# Designing a minibinder against dihydrofolate reductase

The target is dihydrofolate reductase from Actinomycetota.

Target sequence: MNVSADGYVMDAEGNFDWAEPADDVLAFWTERQRNTSLDVYGRNLYEAMRYWESPREGSSKGDLEFADAWQRTQRIVVSTTLESAVRARLVRDPSHVPDADGIVHVGGPTLAAAMIDRIQEFWTVVGPAAVGGGTPFFPAGVRLKLKLVESKRFDSGPVLLRYQRA

Starting binder sequence: MSDDDDDRLADAKAERLFEIFRRNVDRAIERRRREGRFKDNRDVASYVSRWAFFMIEPLIAAAGDDVNLELLRDGIADYRDSLAR

In silico complex, binder last:
Amino acid sequence: MNVSADGYVMDAEGNFDWAEPADDVLAFWTERQRNTSLDVYGRNLYEAMRYWESPREGSSKGDLEFADAWQRTQRIVVSTTLESAVRARLVRDPSHVPDADGIVHVGGPTLAAAMIDRIQEFWTVVGPAAVGGGTPFFPAGVRLKLKLVESKRFDSGPVLLRYQRA
Amino acid sequence: MSDDDDDRLADAKAERLFEIFRRNVDRAIERRRREGRFKDNRDVASYVSRWAFFMIEPLIAAAGDDVNLELLRDGIADYRDSLAR
Repeated sequence: MNVSADGYVMDAEGNFDWAEPADDVLAFWTERQRNTSLDVYGRNLYEAMRYWESPREGSSKGDLEFADAWQRTQRIVVSTTLESAVRARLVRDPSHVPDADGIVHVGGPTLAAAMIDRIQEFWTVVGPAAVGGGTPFFPAGVRLKLKLVESKRFDSGPVLLRYQRA
Repeated sequence: MSDDDDDRLADAKAERLFEIFRRNVDRAIERRRREGRFKDNRDVASYVSRWAFFMIEPLIAAAGDDVNLELLRDGIADYRDSLAR
């Protein structure tokens, strides 16, 4: 996820336009999507990410590359309320999510909290702005020890920080 | 609370999140136009999709439960299309 240098995804006024997405950062997340063996979503993220099911006419090459990668990824939706899922396996409990080889992306804050003991890595792309408050990337009260296992400076200015649990 | 009241709240949350998205992306588009950084309207529309990629998950994290995400998703798509011509 893209974050401010001081750890926020939106500022206190609900602004995020200071975090302009760059082509090299989009290409990075697209490549991670290509290498993702399994997406595991809660209902809300599942519904929103269906934005990528039908790319609009005139979409850029970058948009089409991400949409294709996303559509090819195997997907599980964890929900007690969703009746059915399109092109995804629906399970009713996080314990029914299998272990898988490769990258498994757990998306959505409620689901991530429920599966926290199974999350081994945290990937942030840190932009060159401090915003002084807002919606944090790590929720209040979360305490984790982390080991930096990769960093990358993008030519556009942001920095990837890839952490493992210590 | 009735199912109709729950649906109204979910729609209202989606409308609020869409307004947050549109407000921010409007400002970003205006800034980039002033810098001459768009080739054509398809480039503007693609920029909206780039923002959607980066911001859908944070918006959901901020929103909590019971949001009409279909309404939010479709609103973002319609906004993009309005800019593409």

All structures and binding effects described here are computed, not measured, and reflect how a predictive model judges each interface.

## Charged residues on helices 3 and 1

Round 1 makes the mutation Asp81→Glu in the starting binder, our initial reference, and predicted affinity stays about the same. Asp81 rests against the target's Arg56 and forms a salt bridge with it, whereas the longer glutamate finds no lasting partner. That ion pair appears dispensable, and the reference keeps Asp81.

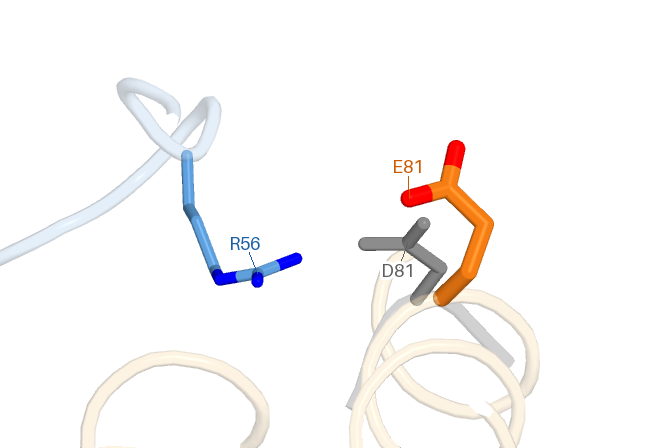
Asp81→Glu near the target's Arg56, with the old side chain in gray, the new one in orange and target residues in blue. Here and below, any dashes link polar atoms that lie close in one sampled model; the text counts only contacts that most of the models share.

In round 2, Arg31→Leu leaves computed binding essentially level. The arginine, on helix 1, pairs with the target's Asp17 and hydrogen-bonds to its backbone. Leucine can do neither and loses steady contact with the target, apparently at little cost. The mutation is not kept.

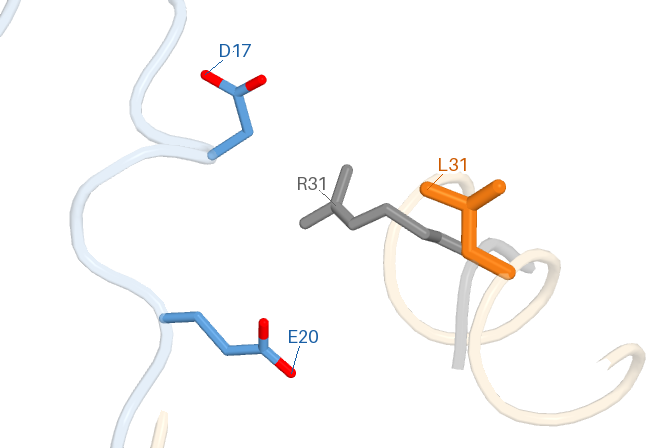
Arg31→Leu, shown with the target's Asp17 and Glu20.

## Helix 2 and the target's Phe16 loop

With Pro58→Asn in round 3, the design is predicted to bind about as tightly as the reference. The proline in helix 2 sits against the target's Val9. Asparagine keeps that contact, reaches Met1 and hydrogen-bonds to the target backbone at Asn2 and Val9. Meanwhile the binder's Glu57 loses its bond to the target's Gly108, so gains and losses may cancel. Proline stays.

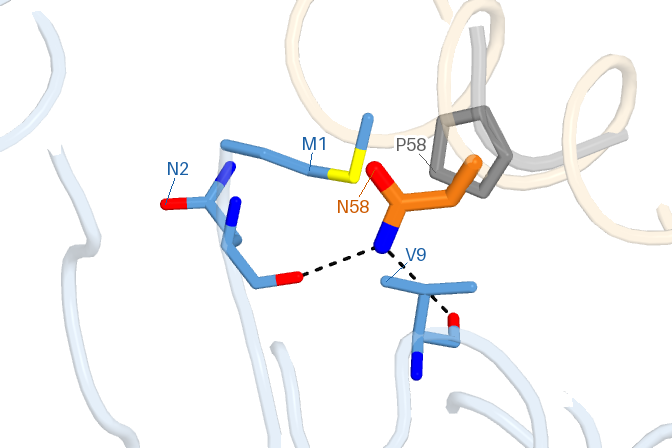
Pro58→Asn beside the target's Met1, Asn2 and Val9.

Round 4 tries Ile60→Leu, with no appreciable change in predicted affinity. Both isomers lie against the target's Asn44 and Leu45, which suggests that this patch accepts either branching pattern. The reference retains isoleucine.

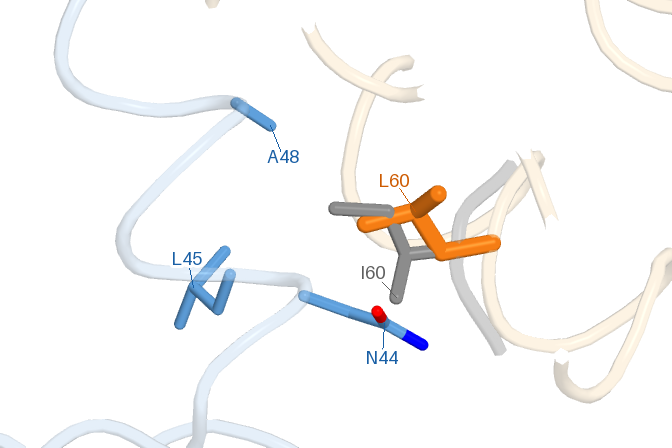
Ile60→Leu with the target's Asn44, Leu45 and Ala48.

Arg27→Ser, in round 5, has little effect on computed binding. From helix 1, the arginine hydrogen-bonds to the target's Asn15 and forms a salt bridge with Asp17. The short serine holds neither, and the binder's Arg31 also lets go of Asp17. Charge pairing with this loop residue seems to contribute little, possibly because water competes for it. Arg27 remains.

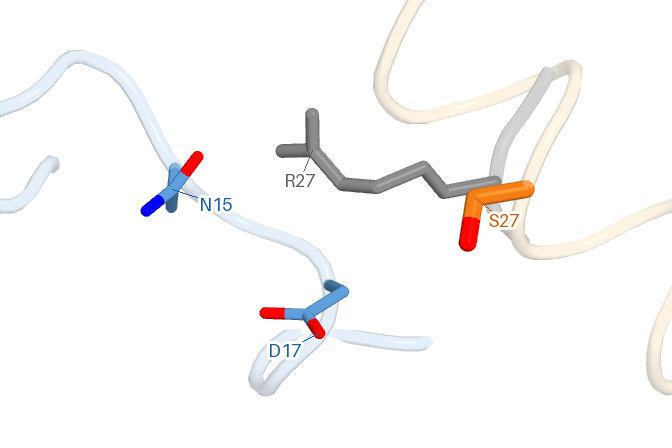
Arg27→Ser near the target's Asn15 and Asp17.

## The Trp29 pocket and the Asn44 patch

Round 6 introduces Phe53→Met, and predicted affinity increases. Both side chains project from helix 2 into a hydrophobic pocket lined by the target's Leu26, Trp29, Trp52 and Phe66. Since the partners are the same, the gain may come from flexible methionine fitting among them more easily than a rigid ring. The binder's Ile56 and Arg73 also pick up contacts with the target's Tyr51 and Ala48, respectively. This design becomes the reference.

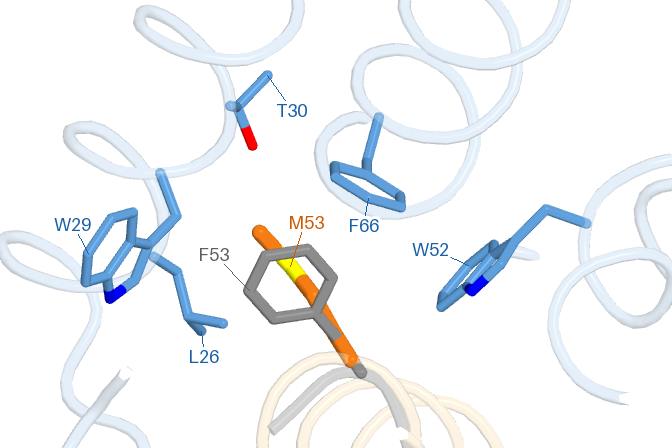
Phe53→Met among the target's Leu26, Trp29, Thr30, Trp52 and Phe66.

In round 7, Leu69→Gln makes computed binding go down sharply. The leucine, on helix 3, touches the target's Asn44, and glutamine preserves that contact while adding a hydrogen bond. Farther away, however, the binder's Met53 parts from the target's Trp29, and its Ala52 from the target's Tyr51. A longer, polar side chain here may disturb how the helices sit, although the contacts do not fully explain so large a loss. The mutation is dropped.

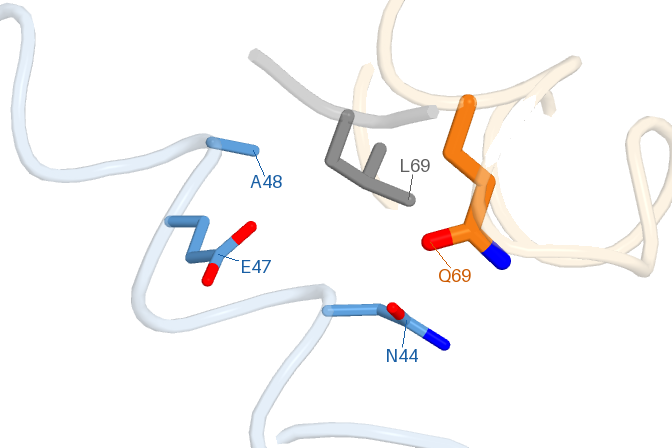
Leu69→Gln beside the target's Asn44, Glu47 and Ala48.

## The Pro21 surface and the binder's loop

The Phe54→Tyr design of round 8 is expected to be neither a stronger nor a weaker binder. Either ring on helix 2 nestles against the target's Asn2, Pro21, Val25 and Leu26. The tyrosine hydroxyl adds a hydrogen bond to the backbone of the target's Ala22, which may only repay the cost of taking the hydroxyl out of water. Phenylalanine stays.

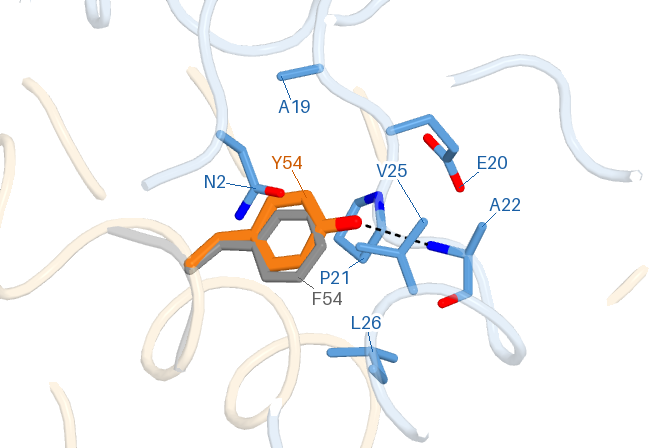
Phe54→Tyr with target residues including Asn2, Pro21, Ala22, Val25 and Leu26.

Predicted affinity holds steady in round 9, with Asp66→Glu. The aspartate lies in the loop between helices 2 and 3 and has no stable partner on the target, while glutamate merely grazes the target's Asn44. A change that preserves charge at so peripheral a site plausibly matters little, and it is not carried forward.

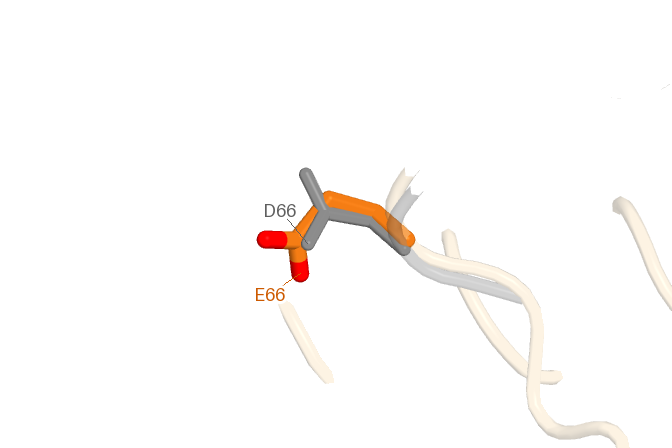
Asp66→Glu, with no target residue close enough to be drawn.

## The face around Tyr51 and Arg56

Round 10 tests Ala77→Leu, and computed binding hardly moves. The alanine on helix 3 already touches the target's Tyr51, and leucine extends the contact to Arg56. There seems to be room for extra bulk here but little reward for it, so the reference keeps alanine.

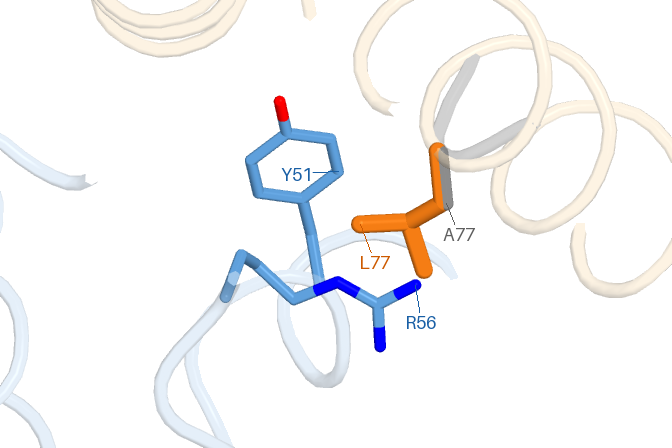
Ala77→Leu next to the target's Tyr51 and Arg56.

With Arg80→Phe in round 11, the design is predicted to bind more weakly. The arginine on helix 3 lies along the target's Arg56 and hydrogen-bonds to the backbone of the target's Glu57. Phenylalanine gives up both and leans on the target's Tyr51 instead. The binder's pose shifts, and its Ser46 and Ser49 lose hydrogen bonds to the target's Ser60 and Tyr51, respectively. Arg80 probably helps to position this edge of the interface, and it is retained.

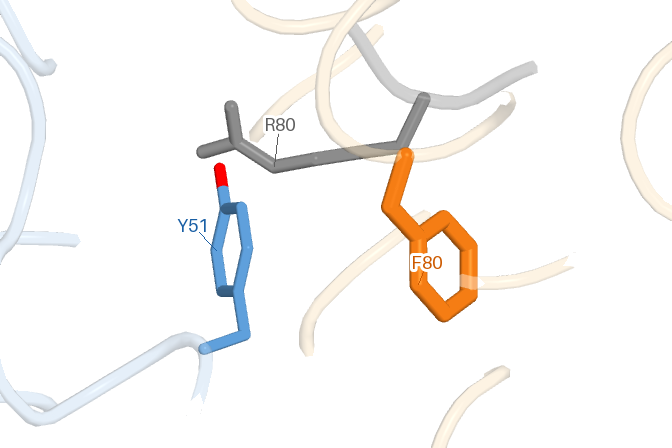
Arg80→Phe near the target's Tyr51, with the old binder laid onto the new pose.

In round 12, Arg73→Phe causes predicted affinity to fall. This helix 3 arginine forms a salt bridge with the target's Glu47, hydrogen-bonds to its backbone and lies across the target's Ala48, Arg50 and Tyr51. Phenylalanine keeps only Ala48, and helix 2 loses some of its packing on the target's Tyr51 and Trp29. Arginine's reach and polar tip appear to outweigh any repulsion from the target's Arg50. The reference is unchanged.

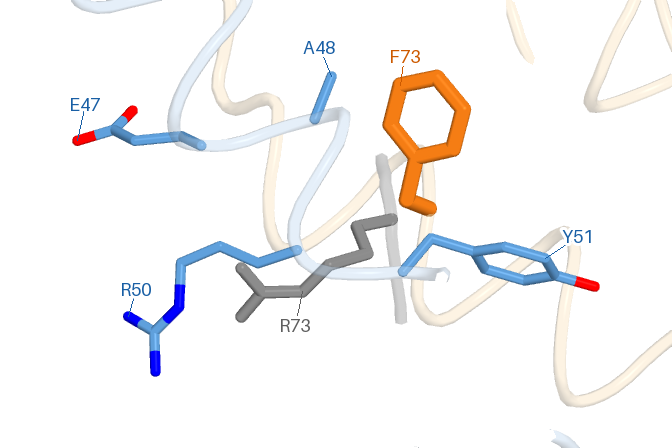
Arg73→Phe with the target's Glu47, Ala48, Arg50 and Tyr51.

Computed binding goes up in round 13, with Ser49→Asp. The serine on helix 2 hydrogen-bonds to the target's Tyr51. Aspartate maintains that bond, settles against the target's Tyr51 and Trp52, and forms a salt bridge with Arg56. The binder's Ala52 also comes to touch Trp52. Unlike the seemingly dispensable pairing from position 81, this one comes with packing beside the hydrophobic pocket, which may explain its value. Asp49 joins Met53 in the reference.

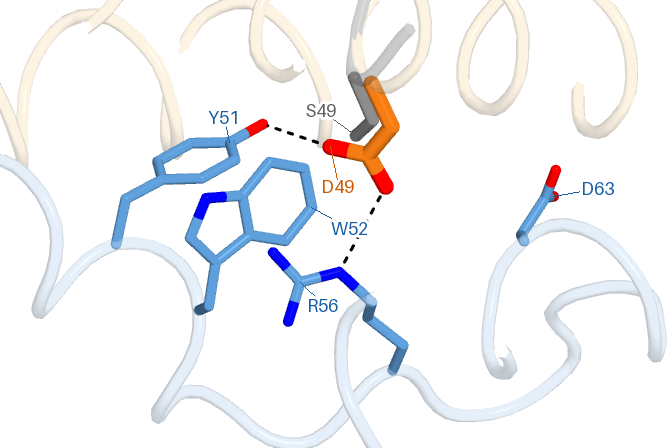
Ser49→Asp among the target's Tyr51, Trp52, Arg56 and Asp63.

## The Asn44 and Pro21 sites

Round 14 makes Leu69→Ala, and the design is expected to be a stronger binder. In the current reference, leucine touches the target's Asn44 and Glu47, while alanine touches only Asn44. The neighboring binder loop gains contacts, though: Asp65 hydrogen-bonds to the target's Asn44 through its backbone and also to Thr110, and Val67 rests on Asn44. A small side chain seems to let the loop settle onto the target, a reading that also fits the poor prediction for glutamine. Ala69 is carried forward.

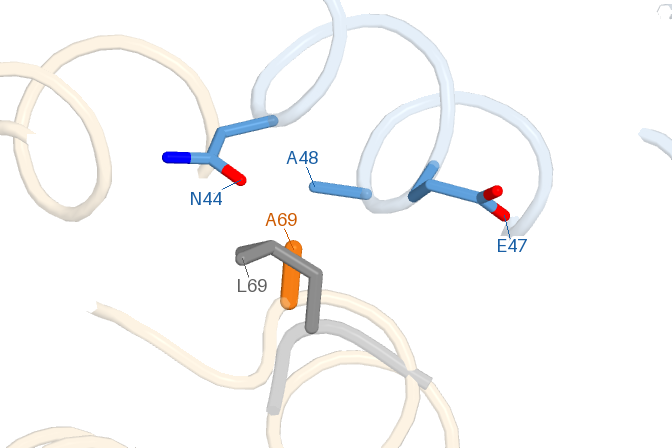
Leu69→Ala beside the target's Asn44, Glu47 and Ala48.

Round 15 applies Phe54→Tyr to the updated reference, and predicted affinity is again about unchanged. The ring keeps the same target neighbors, and the hydroxyl once more bonds to the backbone of the target's Ala22. That bond brings no evident benefit in either background, so Phe54 remains.

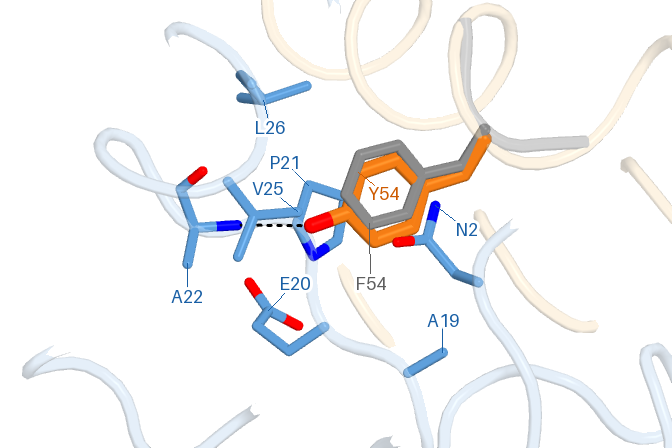
Phe54→Tyr in the updated reference, with target residues including Asn2, Pro21, Ala22, Val25 and Leu26.

## What this target wants from a binder

The best design carries Ser49→Asp/Phe53→Met/Leu69→Ala. It has a confidently modelled interface and is predicted to bind much more tightly than the starting binder.

Final binder sequence: MSDDDDDRLADAKAERLFEIFRRNVDRAIERRRREGRFKDNRDVASYVDRWAMFMIEPLIAAAGDDVNAELLRDGIADYRDSLAR

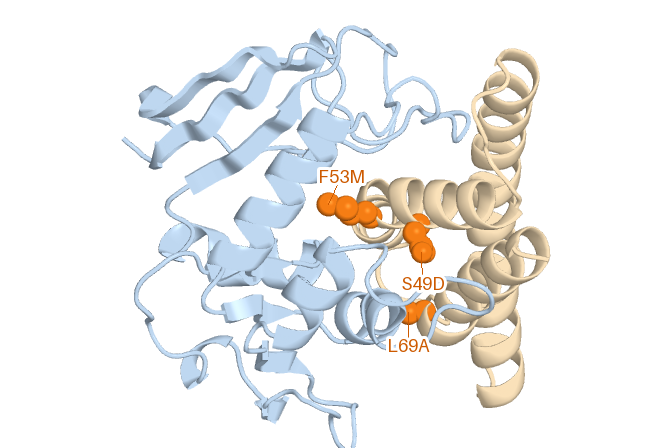
The whole final complex, with the target in pale blue, the binder in pale orange and side chains that differ from the start as orange spheres.

The predictions favor a largely hydrophobic helix 2 at the center of the interface. Methionine is preferred to phenylalanine at binder position 53, facing the target's Leu26, Trp29, Trp52 and Phe66. Either phenylalanine or tyrosine serves at 54, and either isoleucine or leucine at 60. The binder's Asn24 and Trp51 make extensive contact with the target's Phe16 loop, but neither has been varied, so their importance is untested.

Around that center, the predictions favor aspartate at binder position 49 for the target's Tyr51 and Arg56, arginine at 73 for the target's Glu47, and arginine at 80 for the backbone of the target's Glu57. Position 69 does best with a small alanine, leaving the binder's loop free to meet the target's Asn44 and Thr110.

They argue against glutamine at 69 and against phenylalanine at 73 or 80. The salt bridges from binder positions 27, 31 and 81 can be lost with little predicted cost, while extra hydrogen bonds from 54 or 58 and extra bulk at 77 bring no clear predicted gain. A new contact is best judged together with what happens to the packing around it.